# Side-chain replacements in an antibody Fv against a Paenibacillus HPr protein

The target is an HPr family phosphocarrier protein from Paenibacillus.

Target sequence: MEKQFTIKNPQGIHARPAGAIMKKATEYANAQIMLEFNGRKVSAKSITGVLTLGMKAGDIITVSAEGDQAAEAIDAVGAVLETVLD

Starting Fv, numbered sequentially along each chain: VH: EVQLVESGAEVKKPGASVKVSCKASGYTFTDSIMHWVRQAPGQRLEWMGWINPRNGETKYSQKFQDRVTITRDTSASTAYMELSSLRSEDTAIYYCARIGVYVTEKGTYDSKDALDYWGQGTLVTVSS VL: QSALTQPASVSGSPGQSITISCTGTSSDVDLVGYFSWFQQHPGKAPKLMLYDVKPASSGVSSRFSGSKSGNTASLTISGLQAEDEADYYCSSILYDLLYVFGGGTKLTVL

A model of the two together, with the target as the first chain:
Amino acid sequence: MEKQFTIKNPQGIHARPAGAIMKKATEYANAQIMLEFNGRKVSAKSITGVLTLGMKAGDIITVSAEGDQAAEAIDAVGAVLETVLD
Amino acid sequence: EVQLVESGAEVKKPGASVKVSCKASGYTFTDSIMHWVRQAPGQRLEWMGWINPRNGETKYSQKFQDRVTITRDTSASTAYMELSSLRSEDTAIYYCARIGVYVTEKGTYDSKDALDYWGQGTLVTVSS
Amino acid sequence: QSALTQPASVSGSPGQSITISCTGTSSDVDLVGYFSWFQQHPGKAPKLMLYDVKPASSGVSSRFSGSKSGNTASLTISGLQAEDEADYYCSSILYDLLYVFGGGTKLTVL
């Protein structure tokens, strides 16, 4: 199960948005949530994996999940990717 | 294999600055966050900060944020830590350490937020 | 004072098991990462022993094991040996991506 989302943060995914992504992902304890970009696939629960993925404004990110509440987890994490955080 | 090689020991006077280098090899430098950690003689490990080598973003410990600058040179696969306005209590061994990055059996990259490889340490002595 | 509290020292005899605890100390400092454990012999750089509750590599002895519950992580060393005498540090990640180390625990093997 997967969906694509567009990075809205003008400065890309730096420490604060990355922390927000991880925090949201950990609310889904029984789901494995992955972010995929440019051939790399990292856990959304790994802050340093998220930081080193290199996501910039306008990039299209694939969010996939398996396990409990996978569809809800994808939508929740995707919403954070499309949020502008300072 | 993965190696982090730091610059040599330094002796400084109070008020000076020191810049320690950490040259990485055996992995793609921009794929891993680099941390700096120090340890005064007989004391605990103290986290100083990290750098994301891909974009140069840094995060610093509140204790050091006014005096530490962490930088990198991606073409040299090298990170740097500069500590200014040195005091005698800054006498310590300064380590660089990377966040582990692994390729799983399923071909995905895994970052475990754990410092798996450390430099050999750089002794900085600040004598009064 | 540290966001992570460890006992200052523990001791055990060869062949025994010992456990070192690491506890987050403040609700204002939420731990959102995984706990790691490091072994440090005198004059050496720290060595990563456990990542979360798993061995860091196949080179880490199965005598080292970990567990966690809430804001507390534990390192257990079974079959204690003389070379296990070292300082042990836990670490974790805080909200806003700050990292912290515990104060360290000196393990003495009697």

All structures and binding effects here are model predictions, and none has been measured experimentally.

## Trial 1: Heavy-chain E57L

Heavy-chain Glu57, in CDR-H2, rests against the target's His14 and Ala15 and hydrogen-bonds to the Ala15 backbone. By the model's reckoning, the E57L variant is a much weaker binder than the starting design, which remains the running best.

The variant cannot be placed reliably on the target. Leucine has no side-chain hydrogen-bonding group, so the likely cost is a lost polar anchor.

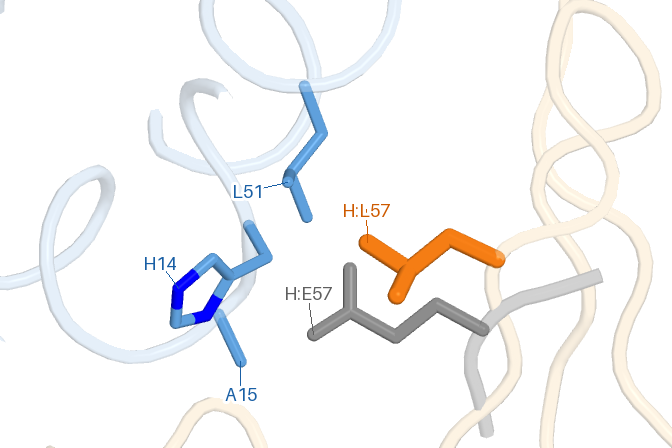
Heavy-chain E57L near target His14, Ala15 and Leu51, with the old side chain gray, the new one orange and target residues blue. Throughout, dashed lines are the polar contacts of just the one model drawn; only those that persist from model to model count as bonds in the text.

## Trial 2: Heavy-chain T108I

Heavy-chain Thr108, in CDR-H3, lies against target Lys41. The T108I variant's affinity is estimated to be higher than that of the running best, and the replacement is carried forward.

Ile108 touches Lys41 and also reaches target Met34, Val42 and Ser43, while heavy-chain Tyr109 gains a backbone hydrogen bond with Ser43. A larger nonpolar side chain probably covers this strand surface better.

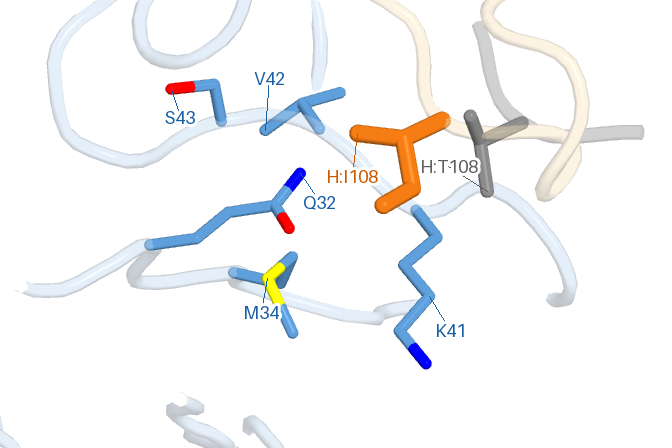
Heavy-chain T108I with target Gln32, Met34, Lys41, Val42 and Ser43.

## Trial 3: Heavy-chain S32N

Heavy-chain Ser32, in CDR-H1, only grazes target Thr48 and Thr52. Against the running best, the S32N variant loses heavily on predicted affinity and is dropped.

Asn32 makes no lasting target contact, and heavy-chain Ile108 and Tyr109 lose touch with target Val42. The larger side chain may disturb nearby loops, though the contacts hardly explain so large a loss.

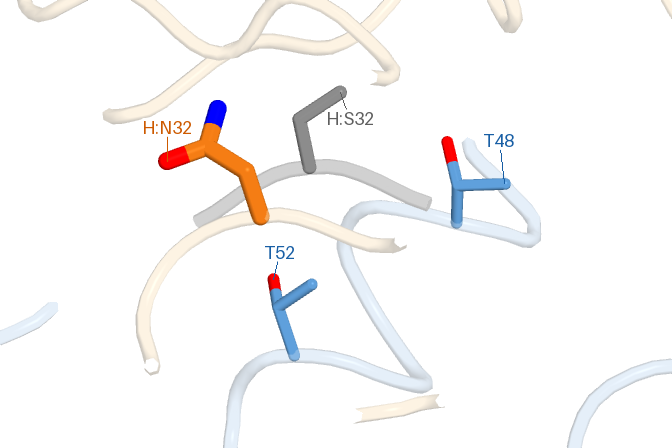
Heavy-chain S32N with target Thr48 and Thr52.

## Trial 4: Heavy-chain Y109L

Heavy-chain Tyr109, in CDR-H3, leans on target Arg40 and Val42 and forms backbone-to-backbone hydrogen bonds with Lys41 and Ser43. Versus the running best, Y109L is predicted to bind about equally well, so tyrosine stays.

Leu109 loses Arg40 but keeps Val42 and the backbone bonds, suggesting that the main chain matters more here than the ring.

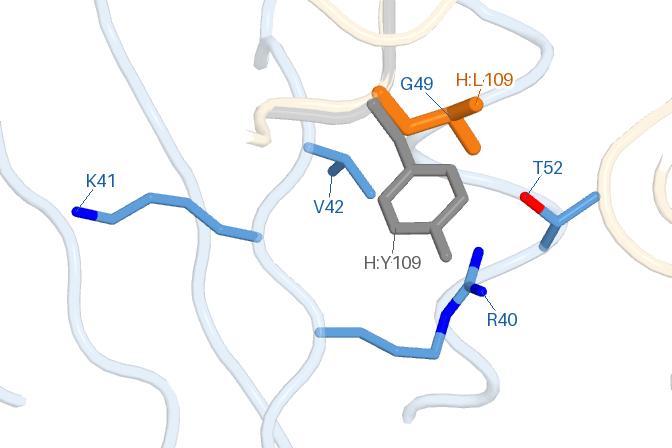
Heavy-chain Y109L with target Arg40, Lys41, Val42, Gly49 and Thr52.

## Trial 5: Light-chain L97A

Light-chain Leu97, in CDR-L3, contacts target Ala15, Gly19 and Ile47. Should L97A be adopted, the target is expected to be held more tightly, and the replacement joins the running best.

Ala97 retains Ala15 and Ile47. Heavy-chain Ser111 gains a hydrogen bond to target Thr48, and heavy-chain Asp113 to Ser46, although contacts with Val42 fade. Less bulk may let CDR-H3 settle better against these hydroxyls.

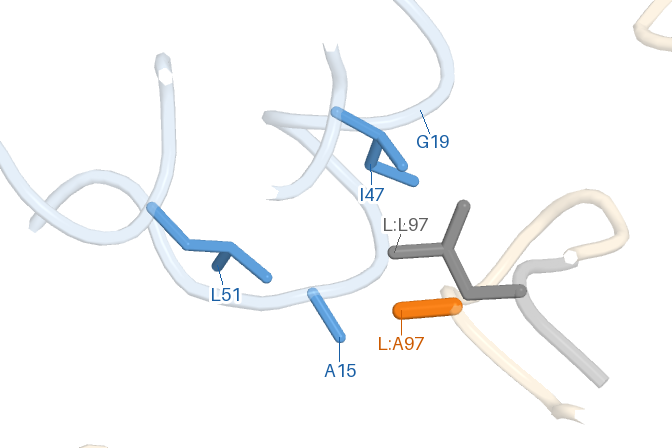
Light-chain L97A with target Ala15, Gly19, Ile47 and Leu51.

## Trial 6: Light-chain V32T

Light-chain Val32, in CDR-L1, sits against the target's helical Met22. Variant V32T behaves in the model as an improved binder and becomes the running best.

Thr32 still touches Met22, while light-chain Ala97 loses Ile47. Threonine keeps valine's shape and adds a hydroxyl that may suit a partly exposed site, but no new contact explains the gain.

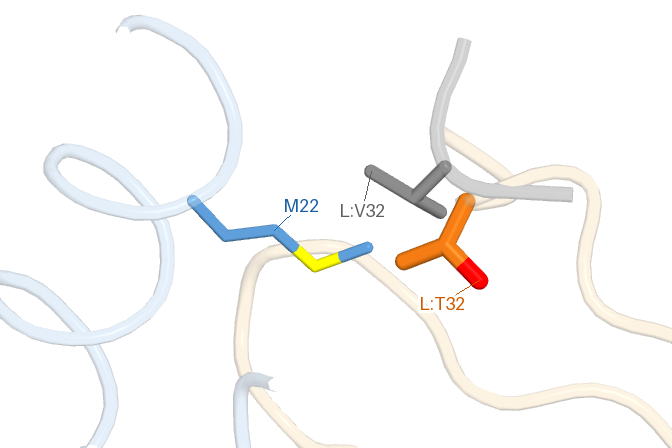
Light-chain V32T with target Met22.

## Trial 7: Heavy-chain T104N

Heavy-chain Thr104, in CDR-H3, has no persistent contact with the target. By the model's reckoning, the T104N variant is about as good a binder as the running best, and it is not kept.

Asn104 just brushes target Gln32. Heavy-chain Lys106 gains a salt bridge with target Glu66, while heavy-chain Ile33 loses Leu51. Position 104 seems peripheral enough to accept either polar residue.

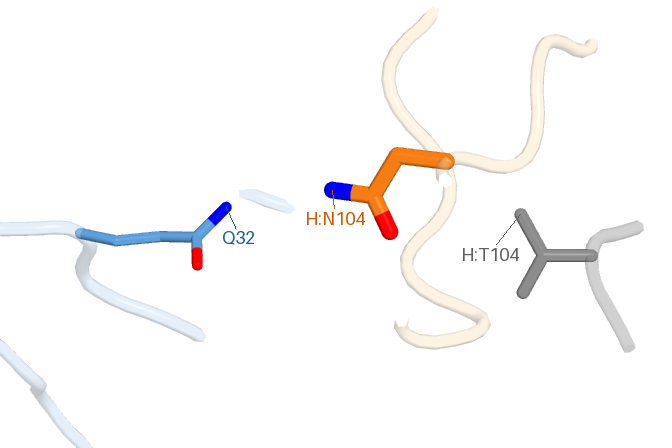
Heavy-chain T104N near target Gln32, with the old binder overlaid on the new pose.

## Trial 8: Heavy-chain D113Y

Heavy-chain Asp113, in CDR-H3, nestles against target Ser46 and Thr48, hydrogen-bonding to their side chains and to the Thr48 backbone. The D113Y variant's affinity is estimated to be far lower than that of the running best, so it is discarded.

Tyr113 merely touches Ser46, and light-chain Tyr34 loses its hydrogen bond to the target's Lys45 backbone. A bulky ring probably cannot replace a compact carboxylate accepting hydrogen bonds at the start of a helix.

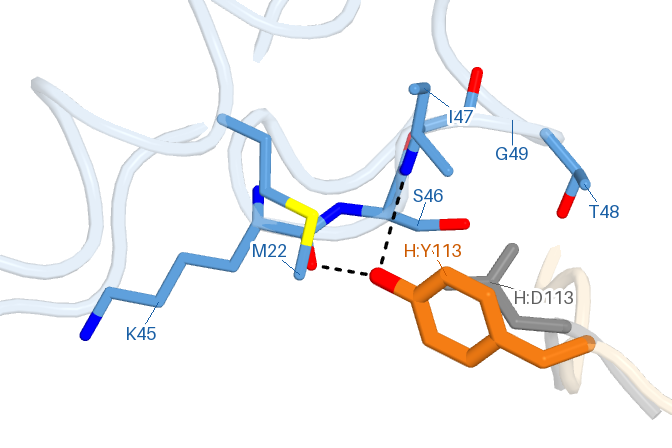
Heavy-chain D113Y with target Met22, Lys45, Ser46, Ile47, Thr48 and Gly49.

## Trial 9: Light-chain Y34M

Light-chain Tyr34, in CDR-L1, contacts target Met22 and hydrogen-bonds to the Lys45 backbone. Against the running best, the Y34M variant roughly ties on predicted affinity and is set aside.

Met34 on the light chain only skims Met22 and lacks the hydrogen bond, so these interactions appear dispensable.

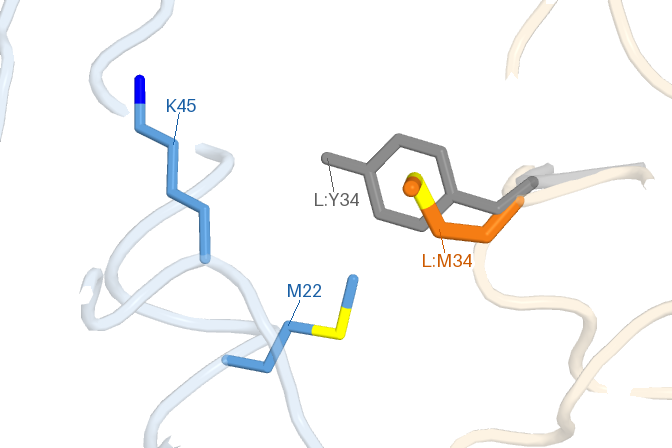
Light-chain Y34M with target Met22 and Lys45.

## Trial 10: Heavy-chain S111N

Heavy-chain Ser111, in CDR-H3, hydrogen-bonds to target Thr48 and, through its own backbone, to Ser46. Versus the running best, S111N is computed to bind about equally well, and serine remains.

Asn111 trades those bonds for packing against Thr48 and Gly49, which may roughly compensate.

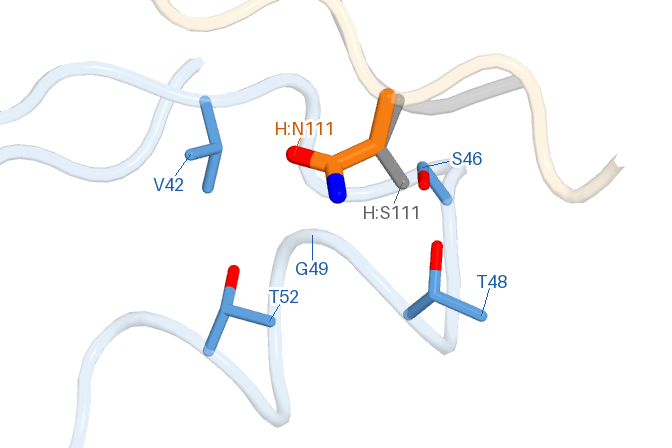
Heavy-chain S111N with target Val42, Ser46, Thr48, Gly49 and Thr52.

## Trial 11: Light-chain A97P

Light-chain Ala97, in CDR-L3, now touches only target Ala15. Should A97P be adopted, the target is expected to be held much more weakly, so alanine stays.

Pro97 touches Ala15 and Ile47, but light-chain Tyr34 loses Met22 and Lys45. Trial 9 suggests that this loss alone is insufficient; proline's constrained backbone may distort the loop.

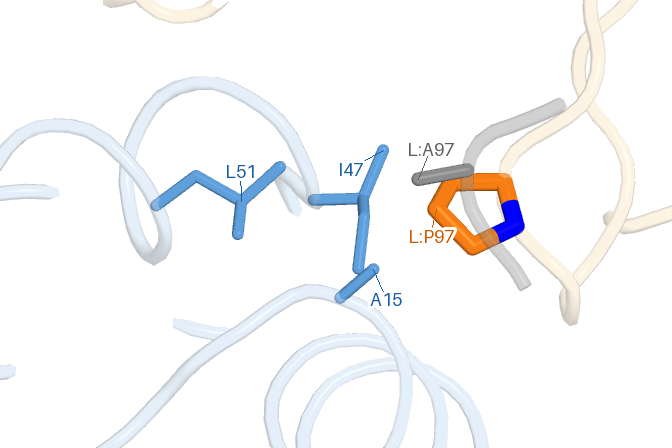
Light-chain A97P with target Ala15, Ile47 and Leu51.

## Trial 12: Heavy-chain N52Y

Heavy-chain Asn52, in CDR-H2, hydrogen-bonds to the backbone of target Leu51. Variant N52Y behaves in the model as a compromised binder and is not retained.

Tyr52 instead contacts target Thr52 and bonds to its backbone. Heavy-chain Arg54 loses its own bond to that backbone, and heavy-chain Trp50 loses Ala15. The ring likely crowds its neighbors at the end of this target helix.

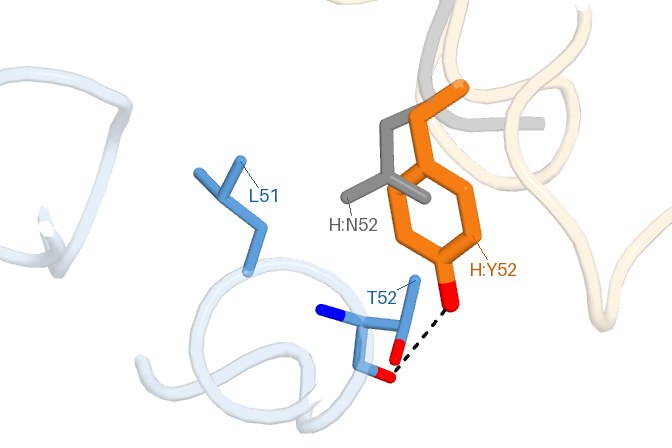
Heavy-chain N52Y with target Leu51 and Thr52.

## Trial 13: Heavy-chain D113T

Heavy-chain Asp113 ties CDR-H3 to target Ser46 and Thr48 through hydrogen bonds and packing. By the model's reckoning, the D113T variant is a much weaker binder than the running best, and aspartate is kept.

Thr113 touches Thr48 without hydrogen-bonding to the target. Since a small side chain fails as tyrosine does, the missing carboxylate is a likelier cause than bulk alone.

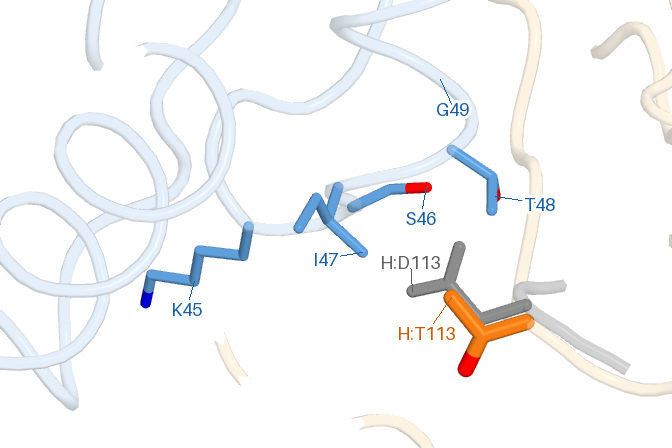
Heavy-chain D113T with target Lys45, Ser46, Ile47, Thr48 and Gly49.

## Trial 14: Heavy-chain I108D

In the running best, heavy-chain Ile108 of CDR-H3 lies against target Lys41. The I108D variant's affinity is estimated to be lower than that of the running best, so isoleucine remains.

Asp108 touches target Met34 and Lys41 but forms no salt bridge. Together with trial 2, this suggests a preference for nonpolar contact along the lysine's hydrocarbon stem.

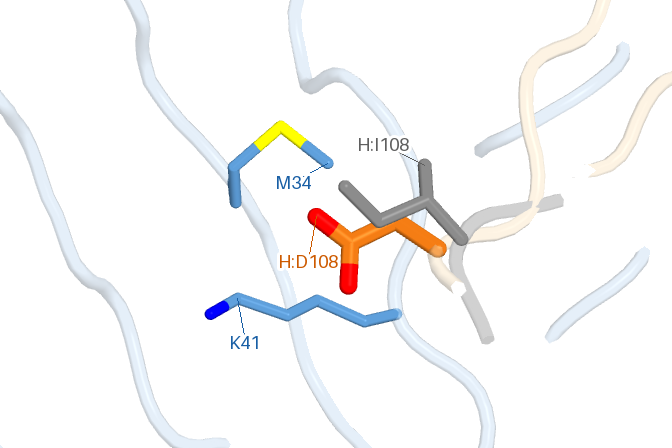
Heavy-chain I108D with target Met34 and Lys41.

## Trial 15: Heavy-chain D31G

Heavy-chain Asp31, in CDR-H1, forms a salt bridge with target Arg40. Against the running best, the D31G variant loses on predicted affinity and is dropped.

Gly31 offers Arg40 only a backbone hydrogen bond, and heavy-chain Ile33 loses Leu51. The acid probably helps by pairing with Arg40, which also lies near the like-charged heavy-chain Arg54.

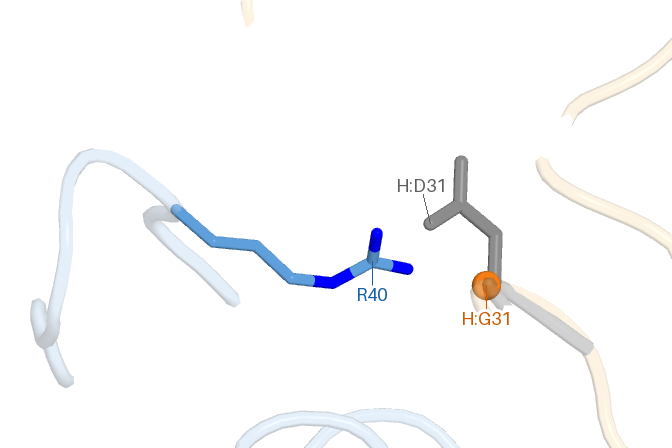
Heavy-chain D31G with target Arg40.

## The final design

The overall best comes from trial 6 and carries heavy-chain T108I with light-chain L97A and V32T. It is predicted to bind far better than the starting design, with a confidently modelled interface.

Final Fv: VH: EVQLVESGAEVKKPGASVKVSCKASGYTFTDSIMHWVRQAPGQRLEWMGWINPRNGETKYSQKFQDRVTITRDTSASTAYMELSSLRSEDTAIYYCARIGVYVTEKGIYDSKDALDYWGQGTLVTVSS VL: QSALTQPASVSGSPGQSITISCTGTSSDVDLTGYFSWFQQHPGKAPKLMLYDVKPASSGVSSRFSGSKSGNTASLTISGLQAEDEADYYCSSILYDALYVFGGGTKLTVL

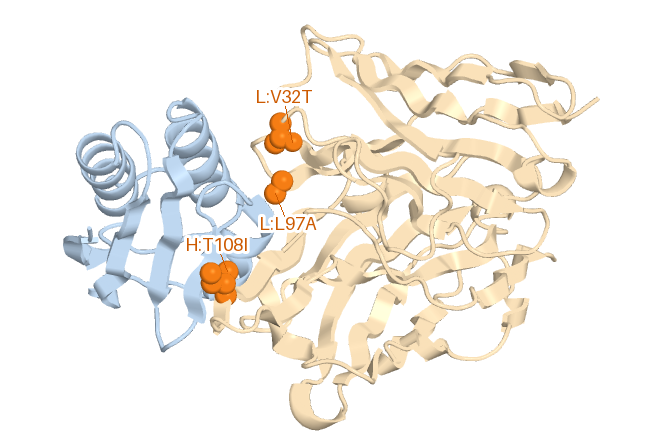
The final complex, with the target pale blue, the binder pale orange and side chains that differ from the start as orange spheres.

## What this target wants from a binder

The predictions favor precise polar anchors on the heavy chain: Asp113 at target Ser46 and Thr48, Glu57 at the Ala15 backbone, Asn52 at the Leu51 backbone and Asp31 at Arg40. Heavy-chain Ile33, Trp50 and Ile99 supply packing around target Ala15, Thr48, Leu51 and Thr52, though they go untested.

The model also prefers nonpolar isoleucine at heavy-chain 108 beside Lys41, small alanine at light-chain 97 facing Ala15, and threonine over valine at light-chain 32 against Met22. Heavy-chain 104, 109 and 111 and light-chain 34 each tolerate the one alternative tried.

The predictions argue against removing the anchoring carboxylates, enlarging heavy-chain Ser32 or Asn52, placing an acid at heavy-chain 108, or putting proline at light-chain 97.